Engineer: A protein surface made largely of β-strands offers backbone groups that need hydrogen-bond partners and oily side chains that need cover, with charged residues close by. How does a small binder satisfy all three? Our target is hydroxyisourate hydrolase from Actinocorallia, possibly just one domain of it.

Target: MNITTRIIDTTTGRGAAGMPVRLDRYDGTAWEPVNEGETDADGRFEGAETVSGTHRLRFGTGPYFTAGTCFPELQVIFQLAVGPAEMRVDVAPYAYSARLEGR

Starting 66-residue minibinder: MTLYVLTKYAPGLSEEEKEKFKKEVKAIFEKQKKEFPDLKVNLIDDATDEEFDDSSLEPFLNKSPN

In silico complex, binder last:
Amino acid sequence: MNITTRIIDTTTGRGAAGMPVRLDRYDGTAWEPVNEGETDADGRFEGAETVSGTHRLRFGTGPYFTAGTCFPELQVIFQLAVGPAEMRVDVAPYAYSARLEGR
Amino acid sequence: MTLYVLTKYAPGLSEEEKEKFKKEVKAIFEKQKKEFPDLKVNLIDDATDEEFDDSSLEPFLNKSPN
Repeated sequence: MNITTRIIDTTTGRGAAGMPVRLDRYDGTAWEPVNEGETDADGRFEGAETVSGTHRLRFGTGPYFTAGTCFPELQVIFQLAVGPAEMRVDVAPYAYSARLEGR
Repeated sequence: MTLYVLTKYAPGLSEEEKEKFKKEVKAIFEKQKKEFPDLKVNLIDDATDEEFDDSSLEPFLNKSPN
């Protein structure tokens, strides 16, 4: 199973392209990396194949908002269940939202 | 379904600025709650370095003693 992420930059109304993203999985003791990359031109990041359980997405909002942001990194911790899942994230220099959607 | 959403404020923000941004973010999530009533979100908008780097959300992680 995997998780996809769609990030929208609300200041432009478009996908947040080039944002660093890291996906970790909690193994009962520590966070183990699953994969990392940057969002594509549409603001999408594809998590690598993983197992169900506690996961963490780390978003590099500081590197992305080079003119400044009050939130240099955003993290979302969630339970990944069986079935397709998408993490929708909206970002701006001073605001954010996140939700997990199943399909 | 439960999310934990964590961030830290950039250095140099006043408490008044932090409260302003906290209110704005809370309002966004309250609007989201109307559309997604089964989604619970726990916001930690001024996480400590320990909470942010290693996440000490014990109930969520089912930490083992000793």

Analyst: Every structure and binding effect here comes from computation, with nothing measured. The binder's first strand pairs with the target's backbone at Gln75 and Ile77, while its first helix lies over the target's Tyr94 to Arg99.

Engineer: Is Phe52→Met, in the binder's second helix, bad news for binding?

Analyst: Neither good nor bad, as predicted. Like phenylalanine, methionine rests against the target's Glu73 and Gln75 and hydrogen-bonds to Gln75 through its backbone, so the ring seems dispensable. The starting sequence remains the working design.

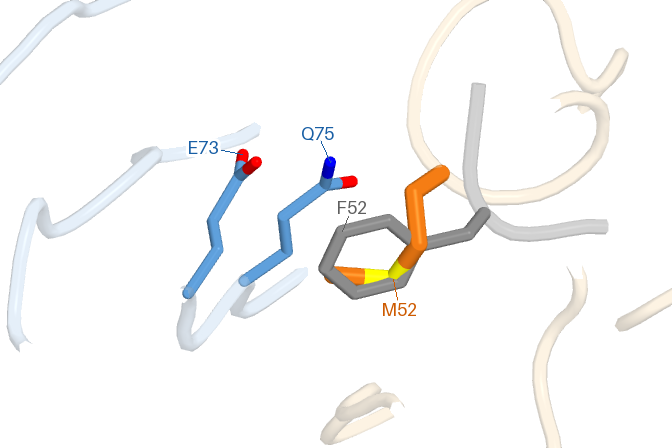
Phe52→Met beside target Glu73 and Gln75, with the old side chain gray, the new one orange and target residues blue. Dashes in these pictures mark polar contacts in a single prediction; a bond that most other predictions lack is treated as absent in the text.

Engineer: With Leu3→Ala, Ile28→Thr and Phe52→Leu, does the binder become less sticky?

Analyst: Yes, far less in the model, which finds no reliable placement for it. Leu3, on the first strand, sits among the target's Val76, Phe78, Met87, Ala98, Arg99 and Leu100. Alanine would leave much of that space empty, but the two helix mutations may share the blame.

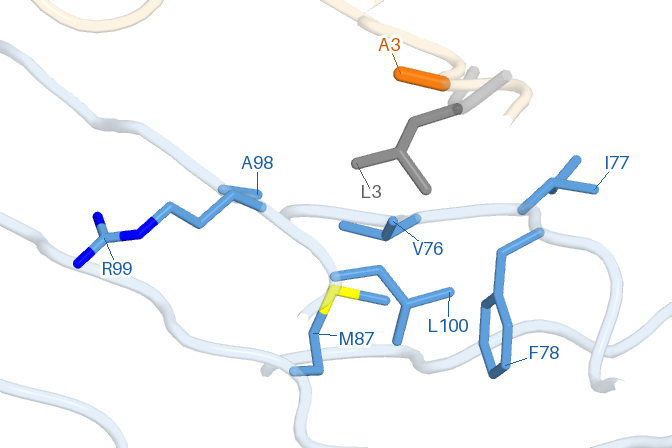
Leu3→Ala, overlaid on the earlier pose, near target Val76, Phe78, Met87 and Leu100.

Engineer: Any binding benefit from Thr7→Val, Ile28→Met and Phe36→Glu?

Analyst: None. They are a large predicted liability, leaving the binding mode uncertain. Valine lacks the hydroxyl with which Thr7 can bond to the target's Glu73 backbone, and glutamate removes a loop ring lying against the target's Arg99. Ile28 only skims the target, but no mutation is isolated here.

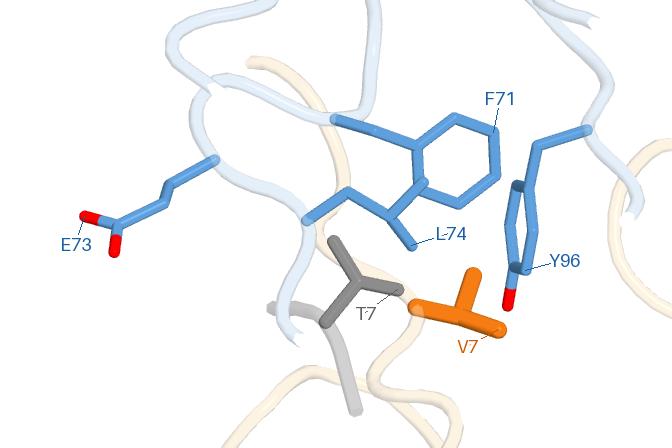
Thr7→Val, overlaid on the earlier pose, near target Phe71, Glu73, Leu74 and Tyr96.

Engineer: Evaluate the effect of Leu6→Asn, Phe21→Trp and Gln32→Trp on affinity.

Analyst: Predicted affinity falls sharply, and no convincing complex emerges. Leu6 covers the target's Ile77, Phe21 meets its Cys70 and Tyr94, and Gln32 hydrogen-bonds to its Ala98 backbone. A polar strand residue or either bulky tryptophan could spoil that fit.

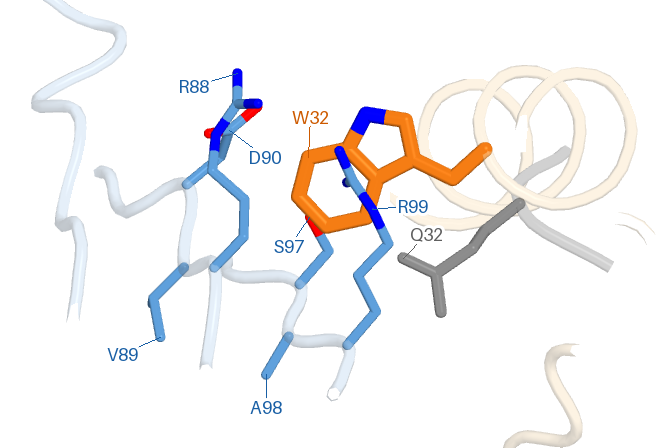
Gln32→Trp near target Ser97, Ala98 and Arg99.

Engineer: Does Ile28→Lys undermine what the working design does well?

Analyst: Yes, it weakens predicted binding. Isoleucine, in the first helix, only brushes the target's Ala95 to Ser97, whereas lysine settles against Ala95. That added contact doesn't explain the loss, though a charge beside the interface may be costly.

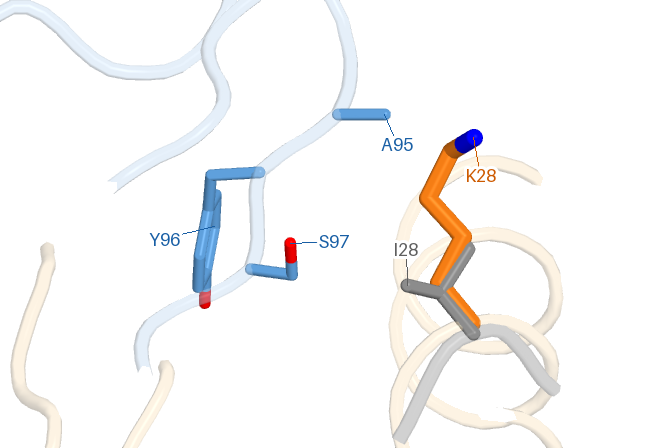
Ile28→Lys near target Ala95, Tyr96 and Ser97.

Engineer: Is the loop mutation Ser55→Gly bad news?

Analyst: The prediction is neutral. Serine has no lasting contact, and glycine merely grazes the target's Trp31 and Arg56, so there seems little to lose.

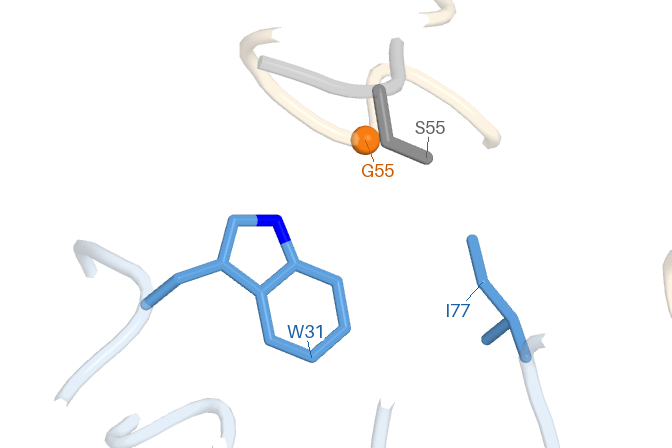
Ser55→Gly with target Trp31 and Ile77.

Engineer: Does Leu61→Tyr, in the third helix, make the binder less sticky?

Analyst: No, it is modelled as about equally sticky. Leucine lies against the target's Tyr26, Trp31 and Thr54, while tyrosine ends up just within reach of Glu73. Losing that packing so cheaply suggests it contributes little.

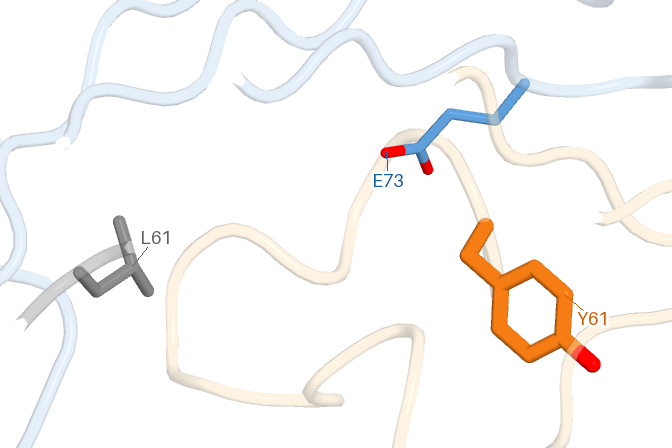
Leu61→Tyr near target Glu73, with the old binder overlaid on the new pose.

Engineer: Any benefit from Leu3→Lys?

Analyst: None. Predicted binding suffers badly, with no dependable pose. Lysine would bring a charge into the greasy patch formed by the target's Val76, Phe78, Met87 and Leu100. This single mutation suggests Leu3 is an anchor, consistent with the earlier mutant containing Leu3→Ala.

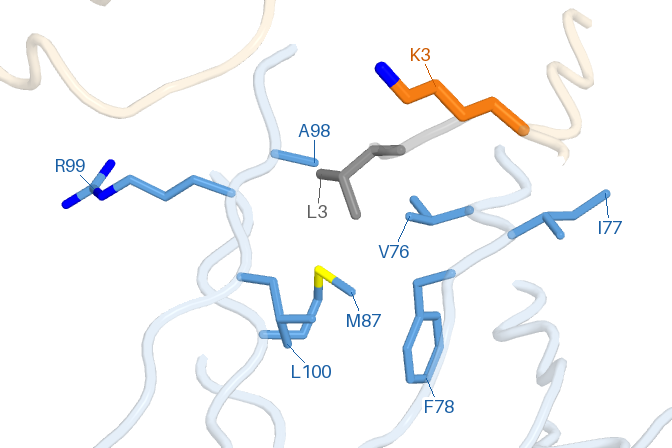
Leu3→Lys, overlaid on the earlier pose, near target Val76, Phe78, Met87 and Leu100.

Engineer: What does Leu13→Ala do to affinity?

Analyst: Computed affinity drops steeply, and the binder's position becomes uncertain. This loop leucine touches only the target's Cys70, which hardly explains so large an effect. It may also brace the binder's loop, where Ala10 makes a backbone bond to Cys70.

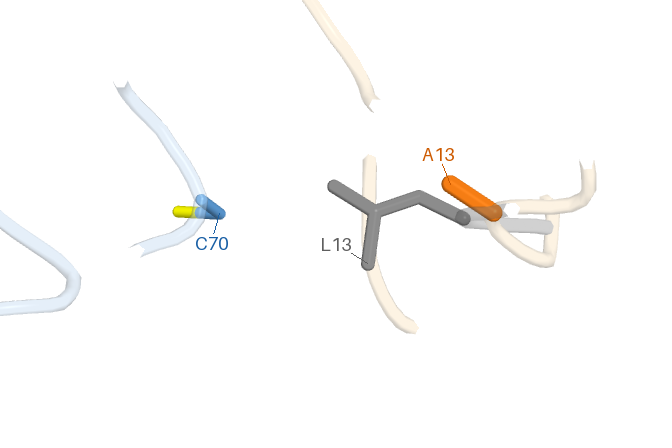
Leu13→Ala, overlaid on the earlier pose, near target Cys70.

Engineer: Do Leu6→Val, Glu24→Arg and Phe52→Met together undermine the working design?

Analyst: No, they build on it with a large predicted gain, and this mutant becomes the working design. Glu24, in the first helix, had no regular contact, but arginine hydrogen-bonds to the target's Tyr94 backbone and lies along Tyr94 and Ala95. Val6, a good strand former, keeps the backbone bond to the target's Gln75 while giving up Ile77, which the binder's Tyr4 now covers. The binder's Thr7 loses its bond to Glu73 and gains packing on Leu74. Met52 keeps its predecessor's contacts and was neutral alone. Arginine is a plausible contributor, but the credit stays with the combination.

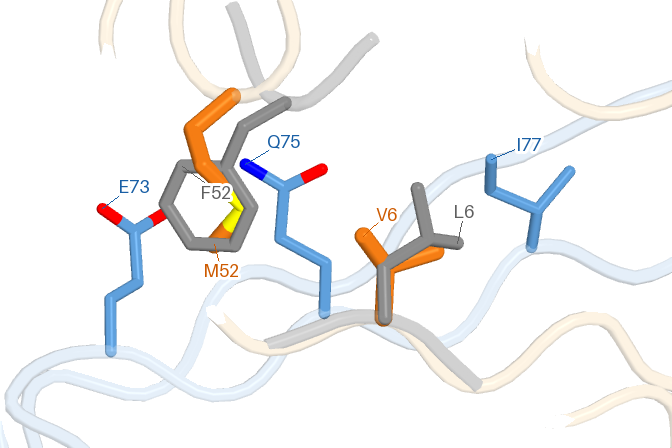
Phe52→Met and Leu6→Val near target Glu73, Gln75 and Ile77.

Engineer: Is Asp45→Leu, in a binder loop, bad news?

Analyst: No, it's good news for predicted binding, and it joins the working design. Aspartate made no stable contact, and leucine only skims the target's Tyr96. However, the binder's Thr7 now hydrogen-bonds to Tyr96, its Leu43 packs there, and its Ser55 forms a backbone bond with the target's Trp31. Removing a nearby charge may let the surroundings of Tyr96 settle.

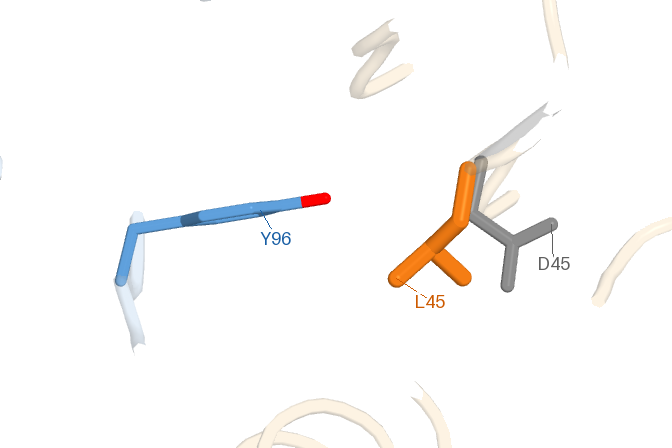
Asp45→Leu near target Tyr96.

Engineer: With Met1→Gln, Thr7→Ser and Ser55→Gly, is the binder less sticky?

Analyst: No, about equally sticky by prediction, so the working design stands. Serine keeps the hydrogen bond to the target's Tyr96 but loses threonine's packing on Phe71 and Leu74, hinting that the methyl group is expendable. Gln1 loosens contact with the target's Leu100, and Gly55 still bonds to Trp31 through its backbone.

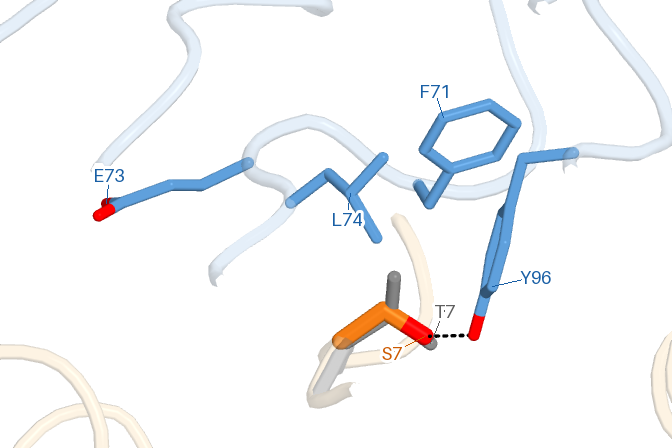
Thr7→Ser near target Phe71, Glu73, Leu74 and Tyr96.

Engineer: Any benefit from Met1→Gln, Asp53→Arg and Ser55→Gly?

Analyst: No predicted benefit, and no harm. Asp53, in the second helix, forms a salt bridge with the target's Arg58 but sits near the like-charged Glu73. Arginine gives up both, which may cancel, and makes a backbone bond to the target's Arg56. Gly55 loses the Trp31 bond, while Gln1 stays against Leu100.

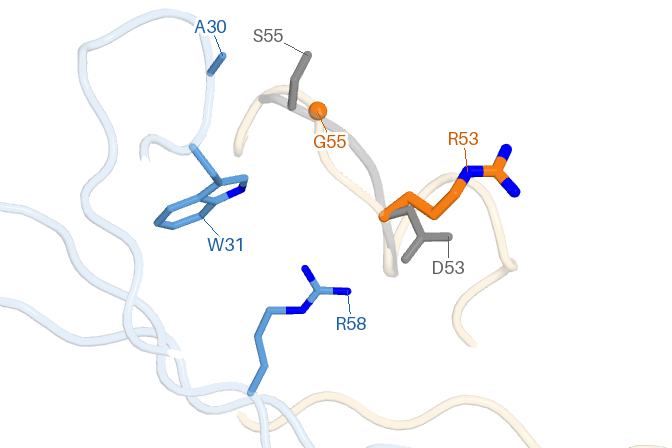
Ser55→Gly and Asp53→Arg near target Ala30, Trp31 and Arg58.

Engineer: Evaluate Phe21→Ala, Gln32→Val and Ile44→Val.

Analyst: Modelled affinity decreases greatly. Phe21 spans the target's Cys70, Phe71, Tyr94 and Tyr96, and alanine retains only Phe71. Val32 still touches the target's Arg99 but cannot make glutamine's bond to Ala98. On the second strand, Val44 loses a faint contact with Tyr96. This mutant cannot apportion the damage.

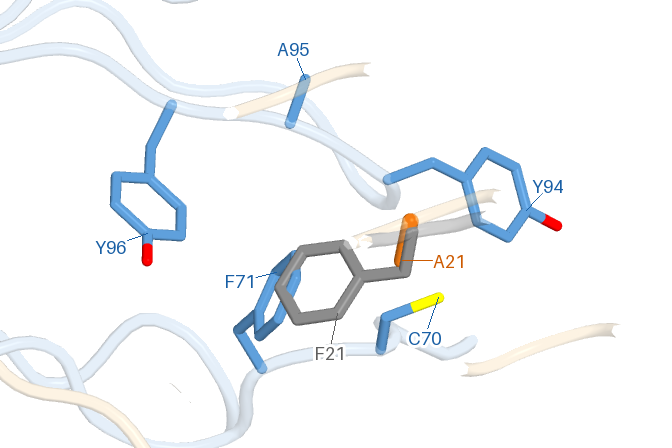
Phe21→Ala near target Cys70, Phe71, Tyr94 and Tyr96.

Engineer: Does Met1→Gln alone undermine the working design?

Analyst: No, predicted binding keeps pace. Both side chains lie against the target's Leu100, so the binder's terminus apparently tolerates a polar residue.

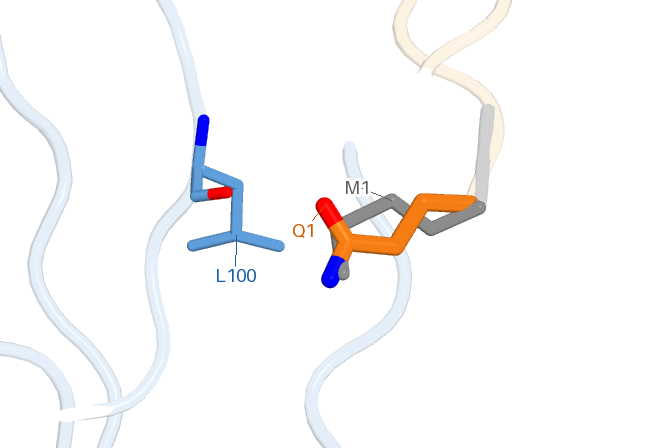
Met1→Gln beside target Leu100.

Engineer: Is Phe21→Ala by itself bad news?

Analyst: Yes, predicted binding weakens, though less than with the triple mutant. Alanine keeps the target's Cys70 and Phe71 but cannot reach Tyr94 or Tyr96. The binder's Tyr9, Val25 and Leu45 close in on Phe71, apparently without making up for the ring. The triple mutant's extra loss probably involves Gln32→Val, Ile44→Val or both.

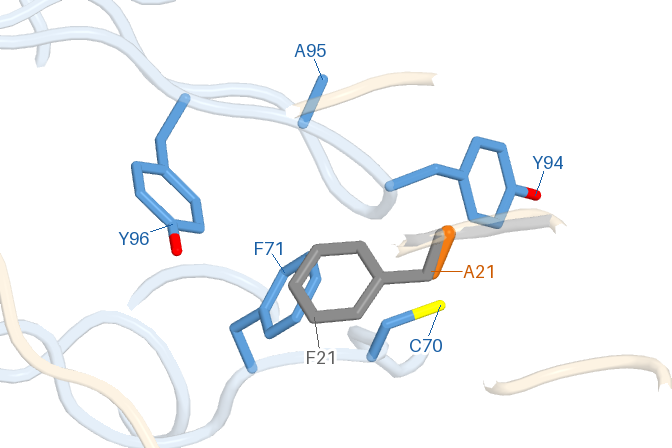
Phe21→Ala alone, near target Cys70, Phe71, Tyr94 and Tyr96.

Engineer: Does Ala10→Arg make the binder less sticky?

Analyst: No, the model has it about as sticky. Arginine preserves this loop's backbone bond to the target's Cys70 and adds packing and a hydrogen bond at Thr69, while the binder's Arg24 slips off Ala95. The new contacts bring no net gain, so Ala10 stays.

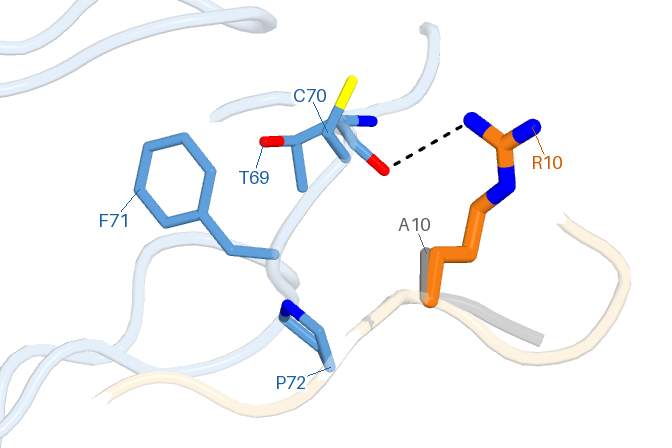
Ala10→Arg near target Thr69, Cys70, Phe71 and Pro72.

Engineer: Any benefit from Met52→Tyr?

Analyst: None. It is a major predicted liability. Methionine's packing on the target's Glu73 and Gln75, and its backbone bond, dwindle to a glancing touch on Gln75. The binder's Tyr4 and Thr7 also lose packing on Ile77 and Leu74. Since phenylalanine matched methionine earlier, the added hydroxyl seems a likelier problem than the ring.

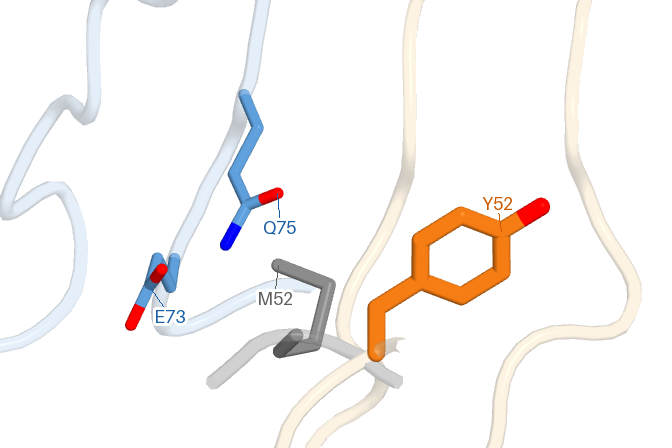
Met52→Tyr near target Glu73 and Gln75.

Engineer: Which design comes out best overall?

Analyst: The one carrying Leu6→Val, Glu24→Arg, Asp45→Leu and Phe52→Met. It is predicted to bind far better than the start, with a confidently modelled interface.

Final sequence: MTLYVVTKYAPGLSEEEKEKFKKRVKAIFEKQKKEFPDLKVNLILDATDEEMDDSSLEPFLNKSPN

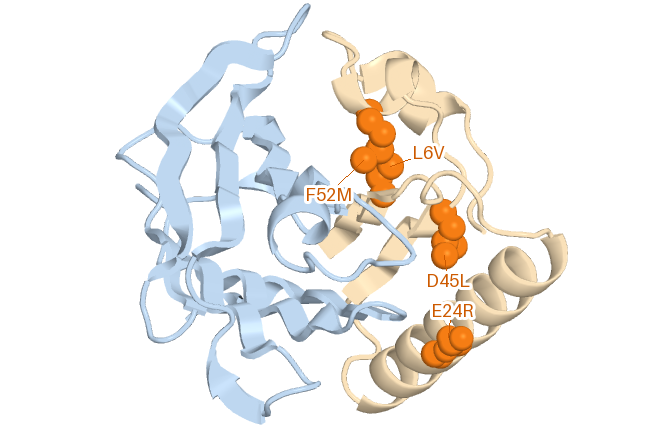
The final complex, with the target pale blue, the binder pale orange and side chains that differ from the start as orange spheres.

Engineer: What does this target want from a binder?

Analyst: The predictions favor a strand paired with the target's Gln75 and Ile77, with a hydrophobic anchor like Leu3 against Val76, Phe78 and Met87. They favor keeping the binder's Leu13 beside the target's Cys70, and a ring like Phe21 reaching Tyr94 and Tyr96. Binder position 45 does better with leucine than aspartate, and position 52 accepts methionine or phenylalanine. Val6 and Arg24 are supported as part of a combination, while keeping Gln32 and a hydroxyl at position 7 is prudent but not separately established.

Binder positions 1, 10, 55 and 61 tolerate the substitutions tried. The predictions argue against lysine at 3 or 28, alanine at 13 or 21, and tyrosine at 52.